Fitting a minibinder to a response regulatory domain

The surface to be covered is a mostly helical patch, edged by loops, on a response regulatory domain-containing protein from bacteria of the candidate phyla.

Target sequence: MPDKNTNKNQAPAQKKEADKLQPKTSGKRIMIAEDEHALAHALELKLTHEGYGTKIVEDGARALESVEEFKPHLILLDLIMPKMDGFKFLEEIKNSKNVAPVIVLSNLGQDEDKKRAESFGVQGYFVKANTPIAEIVKKIKSLI

Starting 63-residue minibinder: MSEKERRKEIMMAGKFLETEAGEKFFLKFLKLKDKGVSEEEINKILKKEFPDLFPEYVKYFLQ

Predicted structure:
């Protein structure tokens, strides 16, 4: 029975100490589906600073492909972009089990759009023009 | 770009976004974009309102 050897070798103290000594990555991956270049780049740089791997995608078709390739632990999704239908993206990933939590970033302040996004089980909804990036990062840390 | 330069870019952008002034800068940018203001006019407004931050924004976020 390998229990006493295997458990002791993988003790939480070793993992906790290794996490403190590894400042560059958490091993978590975040997909940023956002076509506003300055915001997407700001999110990428801030989240990389926080130790996350990141990938920016700028349209819904590329986002769907990237879920399978990148295997994100969390998705930041802009619902309203000139080239991407975020509700279509949410519908497509709903049919896939084990989909990462989604935080919606939107310019839409209407209750109808928020309720529709929430019907897909998204884990957060922020109005971009009213939300500091630090608040988005705090929400991410609460989820992954 | 070298790995050292990339790490510096990440650190400077992180510090920019953690300051109250940096947060106000990006909230202003996003509000103007939401109102449909052209990028050229947005840059004029941001340069005037945030003269100390605007060069860093150009250097680290618009490349």
């Amino acid at each position: 029975m390998p229990d006493k050897n295997t458990n002791k070798n993988q003790a939480p103290a070793q993992k906790k100490e290794a996490d403190k000594l590894q400042p560059k990555t958490s091993g978590k991956r975040i997909m940023i589906a956002e076509d506003e270049h300055a915001l997407a780049h700001a999110l990428e740089l801030k989240l990389t600073h926080e130790g996350y791997g990141t990938k920016i995608v700028e349209d819904g078709a590329r986002a769907l492909e990237s879920v399978e390739e990148f295997k994100p632990h969390l998705i930041l999704l802009d619902l309203i972009m000139p080239k991407m239908d975020g509700f279509k993206f949410l519908e497509e990933i709903k049919n896939s089990k084990n989909v990462a939590p989604v935080i919606v970033l939107s310019n839409l302040g209407q209750d109808e759009d928020k309720k529709r996004a929430e019907s897909f089980g998204v884990q957060g909804y922020f109005v971009k023009a009213n939300t500091p990036i630090a608040e988005i990062v705090k929400k991410i840390k609460s989820l992954i | 770009m070298s790995e050292k330069e990339r790490r510096k870019e990440i650190m400077m952008a992180g510090k920019f976004l953690e300051t109250e002034a940096g947060e106000k800068f990006f909230l202003k940018f996003l509000k103007l974009k939401d109102k449909g203001v052209s990028e050229e006019e947005i840059n004029k407004i941001l340069k005037k309102e945030f003269p100390d931050l605007f060069p860093e924004y150009v250097k680290y976020f618009l490349q």

All structures and outcomes here are computed predictions, untested by experiment. Each mutant is made from the template, the best design so far. The first template is the starting binder, which has no reliable placement on the target.

In the presence of phenylalanine 26 to alanine and phenylalanine 61 to leucine, predicted binding is diminished. Both mutations remove aromatic rings, but neither design docks convincingly, so no contact explains the loss.

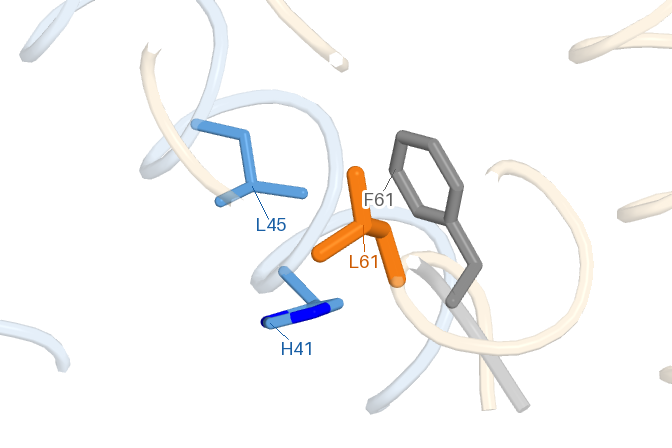
Phenylalanine 61 to leucine, superimposed near target His41 and Leu45, with the old side chain gray, the new orange and target residues blue. Dashes in these pictures mark polar contacts in a single prediction; a bond that most other predictions lack is treated as absent in the text.

With glutamate 23 to leucine and glutamine 63 to leucine, computed affinity decreases. Polar groups in helix 2 and at the chain's end become hydrophobic, and the placement remains uncertain.

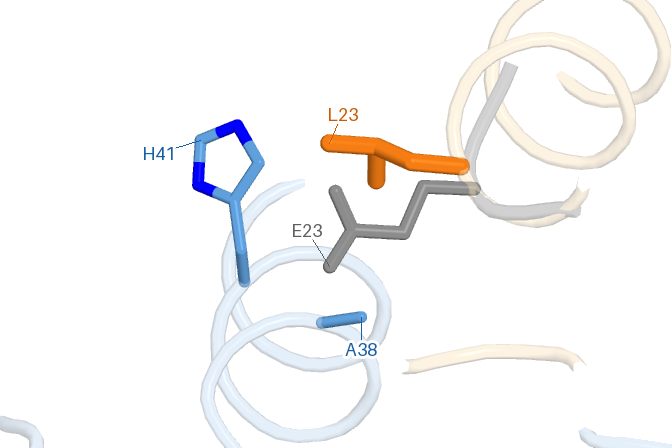
Glutamate 23 to leucine, superimposed near target Ala38 and His41.

The binder with leucine 27 to methionine and aspartate 34 to asparagine is expected to bind less avidly than the template. Both are conservative changes in helix 2, with no dependable contacts to interpret.

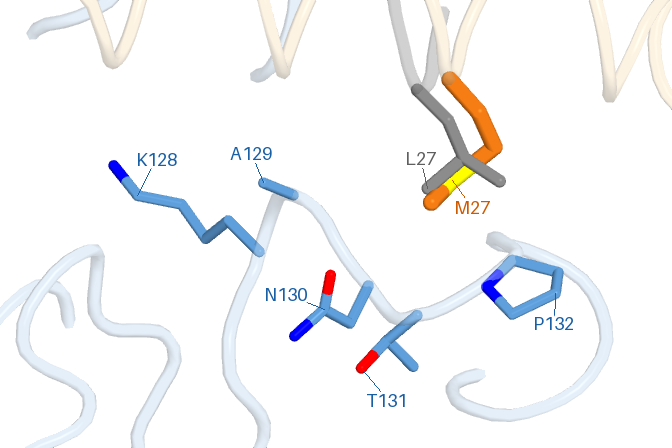
Leucine 27 to methionine, beside target Lys128 through Pro132.

For modelled binding, lysine 44 to glutamate is about neutral. This charge reversal in helix 3 leaves the docking unresolved and is not kept.

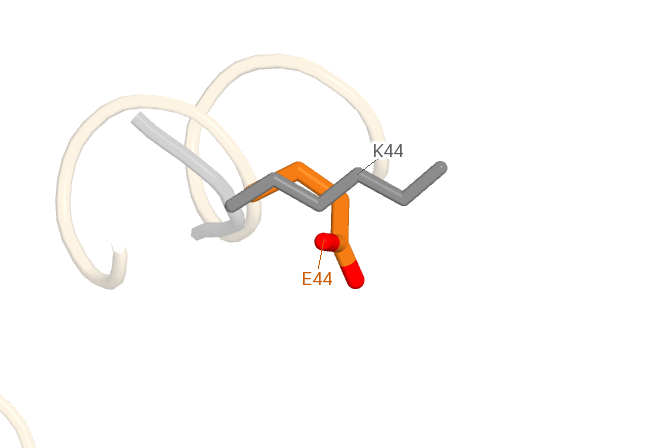
Lysine 44 to glutamate, with no target residue close enough to draw.

After glutamate 18 to alanine and glutamate 23 to lysine, the binder shows a predicted loss in affinity. A loop and helix 2 each lose an acid, but without a settled complex the cause is unclear.

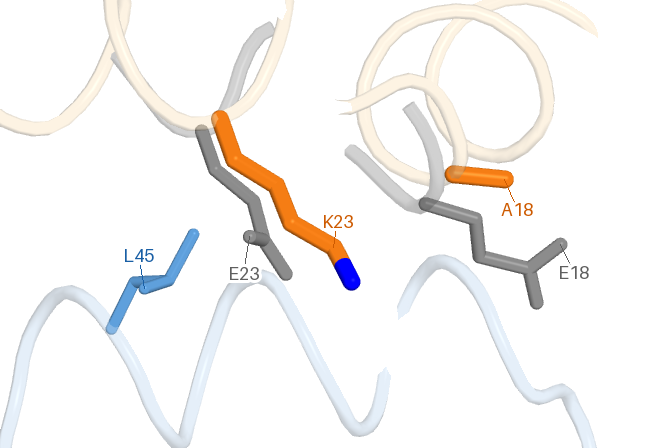
Glutamate 18 to alanine and glutamate 23 to lysine, superimposed, with target Leu45.

Isoleucine 10 to lysine seems to hurt computed binding. A charge replaces a hydrophobic side chain in helix 1, again with no trustworthy placement. The starting binder remains the template.

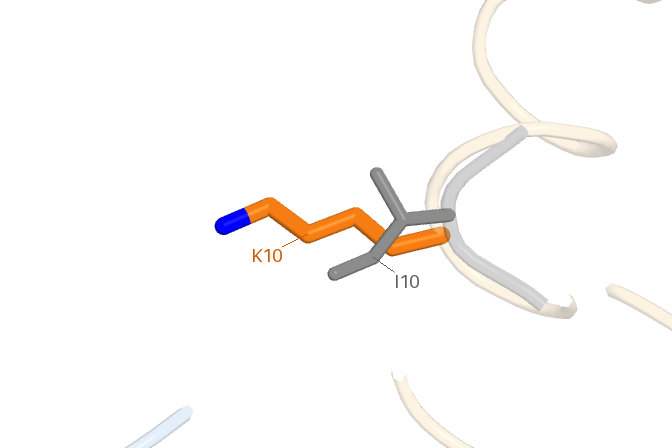
Isoleucine 10 to lysine, superimposed, with no target residue nearby.

In the presence of methionine 11 to glutamate and glutamate 18 to aspartate, predicted binding is enhanced, and a defined complex emerges. The binder's loop residue Asp18 forms a salt bridge with target Lys46, despite the like charge of target Glu50 nearby. Binder Glu11, in helix 1, only grazes target His49. The bridge is a plausible contributor, but the mutations cannot be judged separately. Both enter the template.

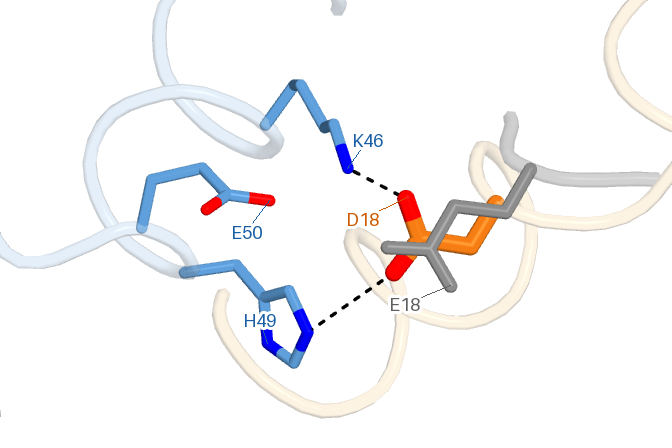
Glutamate 18 to aspartate, with target Lys46, His49 and Glu50.

With alanine 13 to valine and aspartate 18 to histidine, computed affinity decreases, and the docking becomes uncertain. In the template, Ala13 of helix 1 rests against target Leu45. A branched valine may crowd that contact, while histidine lacks the negative charge that pairs with target Lys46.

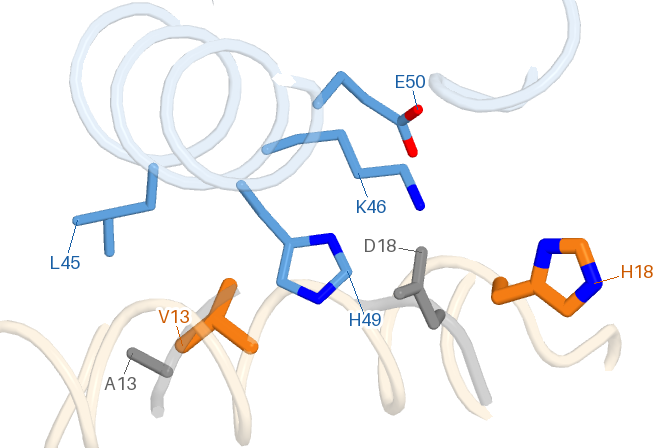
Alanine 13 to valine and aspartate 18 to histidine, with target Leu45, Lys46, His49 and Glu50.

The binder with lysine 33 to arginine and glutamine 63 to asparagine is expected to bind less avidly. Template Lys33, in helix 2, lies against target Glu36 and forms a salt bridge with it, whereas binder Gln63 makes no lasting contact. Arginine preserves the charge, so these contacts do not readily explain why the mutant loses its defined placement.

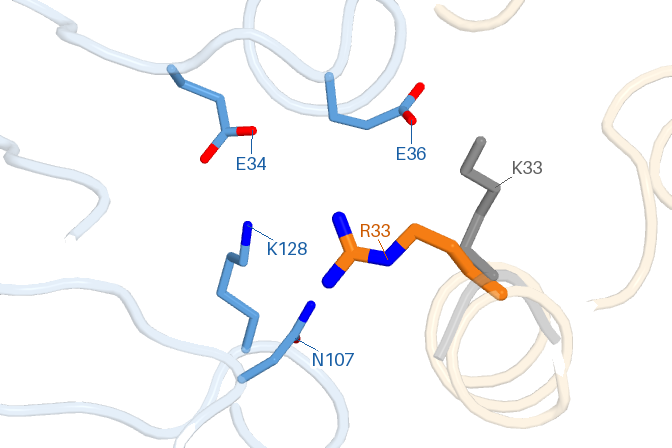
Lysine 33 to arginine, superimposed near target Glu34, Glu36, Asn107 and Lys128.

For modelled binding, phenylalanine 29 to isoleucine is beneficial. The ring in helix 2 lies against target Glu36 and Ala38. Isoleucine merely brushes that alanine, but binder Lys33 now settles against it, suggesting that less bulk lets a neighbour fit better. Ile29 joins the template.

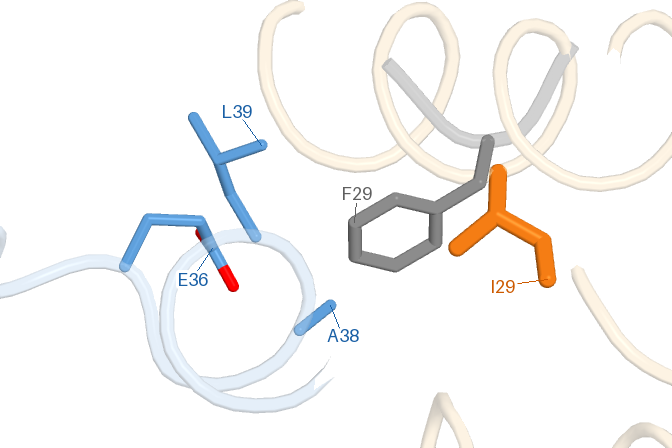
Phenylalanine 29 to isoleucine, with target Glu36, Ala38 and Leu39.

After glutamate 9 to tyrosine, the binder shows a predicted loss in affinity. This helix 1 position still touches target Leu45 but gives up a hydrogen bond to target His41. The binder shifts, bringing its Ile29 against target Ala38 and its Phe61 against target His41. Meanwhile its Leu17 leaves target Ile133, its Phe26 leaves target Ala38, and its Lys33 loses the salt bridge. The losses presumably outweigh the gains.

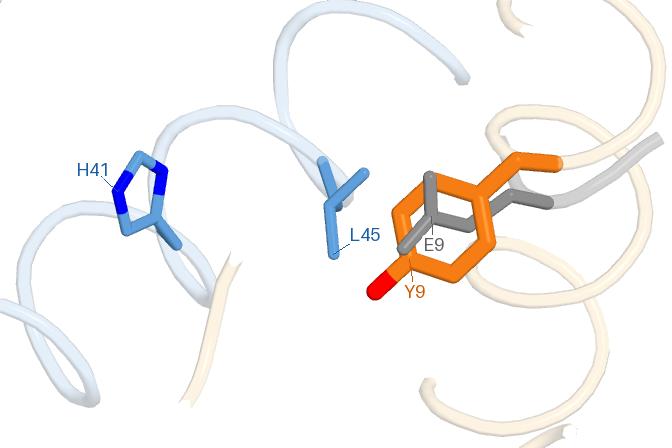
Glutamate 9 to tyrosine, with target His41 and Leu45.

Leucine 17 to glutamine with phenylalanine 26 to tyrosine seems to hurt computed binding severely. The template's loop residue Leu17 touches target Ile133, and its Phe26 nestles among target Ala38, Leu39, Ala42 and Ile133. Both mutations bring polar groups to this nonpolar surface, where burying them is probably costly, and no reliable complex remains.

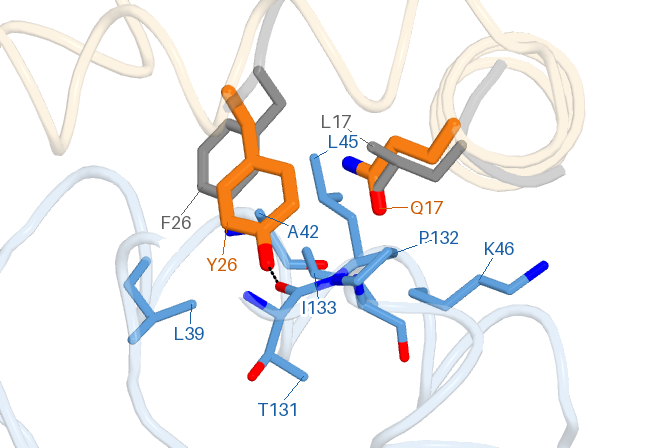
Leucine 17 to glutamine and phenylalanine 26 to tyrosine, with target residues including Leu39, Ala42 and Ile133.

In the presence of glutamate 40 to lysine, predicted binding is essentially unaffected. Neither side chain steadily reaches the target from helix 3, which may be why the charge matters little. The template keeps Glu40.

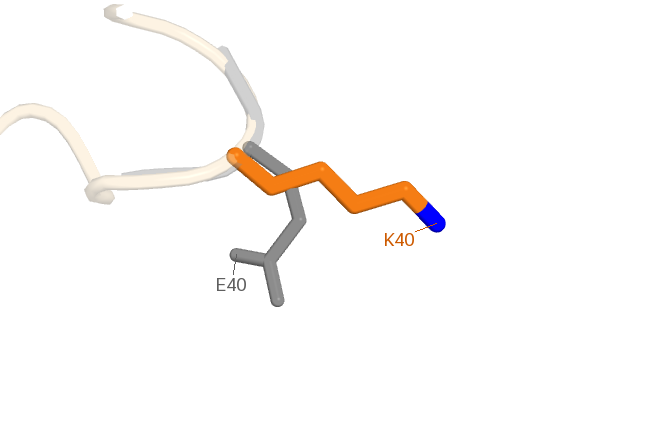
Glutamate 40 to lysine, with no target residue in range.

With lysine 15 to threonine and glutamate 23 to isoleucine, computed affinity increases greatly. Binder position 15, in helix 1, skims target His49 before and after. Template Glu23 lies against target Pro132 and Ile133 and hydrogen bonds to the backbone of target Ile133 and Ala134, whereas isoleucine keeps only the proline contact. Elsewhere, binder Gly14 gains a backbone hydrogen bond to target Lys46 and binder Asp34 meets target Asn107, while binder Leu17 leaves target Ile133. Isoleucine may be cheaper to bury than a carboxylate, but neither mutation is tested alone. Both are carried forward.

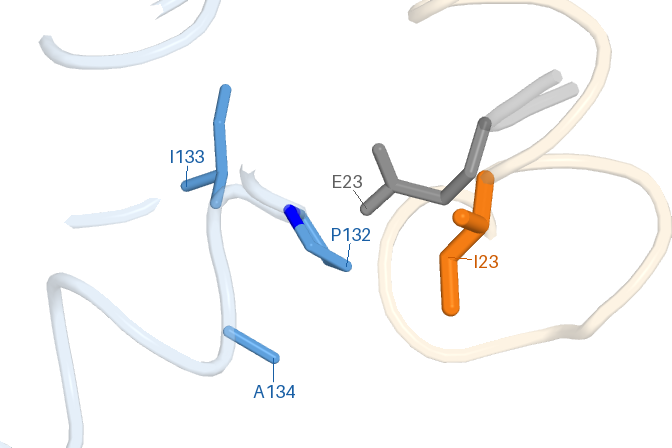
Glutamate 23 to isoleucine, with target Pro132, Ile133 and Ala134.

The binder with glutamate 9 to tyrosine and glutamate 56 to valine is expected to bind more avidly than the template. Tyrosine again retains the contact with target Leu45 and forfeits the hydrogen bond to target His41, while neither residue at 56, in helix 4, makes steady contact. The binder shifts so that its Ala13 and Leu17 press against target Lys46, its Leu17 regains target Ile133, and its Asp18 escapes the like charge of target Glu50. Its Gly14 hydrogen bond and its Ile23 contact with target Pro132 disappear. Since tyrosine alone fares worse in the earlier template, the difference may reflect Val56, the intervening mutations, or both. The pair is kept.

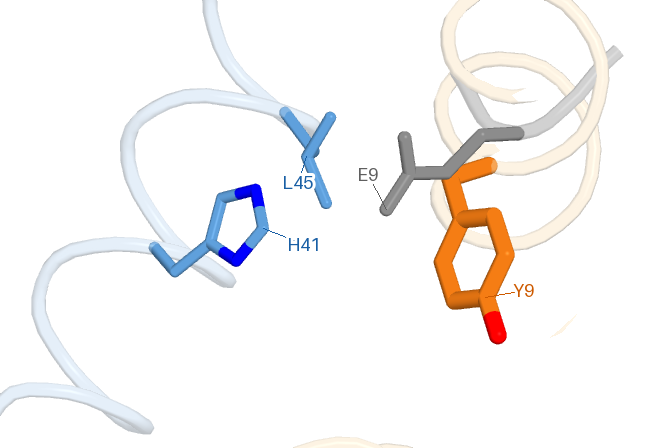
Glutamate 9 to tyrosine, beside target His41 and Leu45.

After arginine 6 to glutamate and alanine 13 to aspartate, the binder shows a large predicted loss in affinity and no longer docks reliably. Template Arg6, in helix 1, forms a salt bridge with target Glu44, which glutamate would likely repel. Aspartate puts a charge where alanine fits against target Leu45 and Lys46. Either could be responsible.

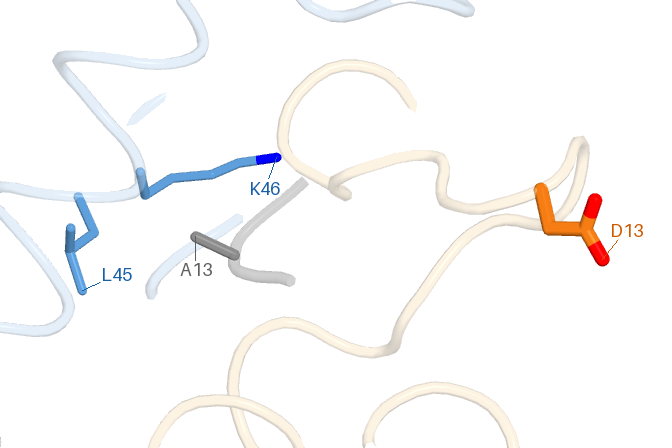
Alanine 13 to aspartate, superimposed near target Leu45 and Lys46.

Arginine 6 to lysine with isoleucine 10 to glutamate seems to hurt computed binding badly, leaving the placement in doubt. Lysine could in principle still pair with target Glu44, whereas glutamate is a poor substitute for isoleucine's packing against target Thr48 and His49. Position 10 is therefore the likelier cause, though the pair does not prove it.

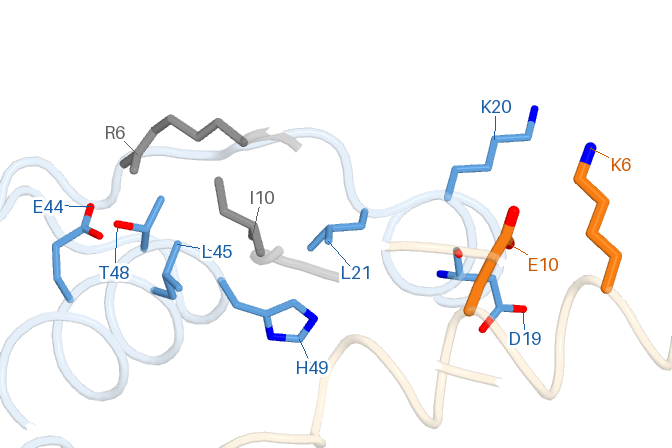
Arginine 6 to lysine and isoleucine 10 to glutamate, superimposed, with target residues including Glu44, Thr48 and His49.

The best design carries Tyr9, Glu11, Thr15, Asp18, Ile23, Ile29 and Val56. It has a confidently modelled interface and is predicted to bind far better than the starting binder.

Final sequence: MSEKERRKYIEMAGTFLDTEAGIKFFLKILKLKDKGVSEEEINKILKKEFPDLFPVYVKYFLQ

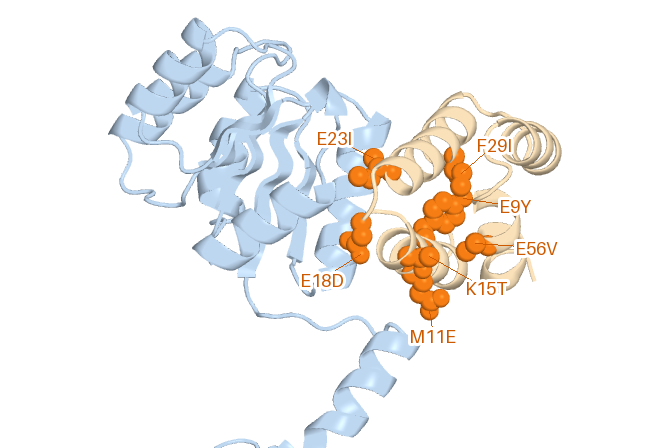
The final complex, with the target pale blue, the binder pale orange and side chains that differ from the start as orange spheres.

Against this target, the predictions favor a hydrophobic face built from two helices and their connecting loop. In helix 1, binder Tyr9 and the small Ala13 cover target Leu45, while binder Ile10 meets target Thr48 and His49. The loop's Leu17 spans target Ala42, Lys46 and Ile133. In helix 2, binder Ile23, Phe26, Leu27 and Leu30 together cover target Ala38, His41, Ala42, Leu45, Thr131 and Ile133, with binder Lys31 also against target Ala38. Isoleucine is preferred to phenylalanine at binder position 29.

The predictions also favor complementary charges beside this face, with binder Arg6 opposite target Glu44 and binder Asp18 opposite target Lys46. Judging mostly from paired mutations, the changes to avoid are loss of those charges, a charge at binder position 10, extra bulk or charge at 13, and polar groups at 17 and 26.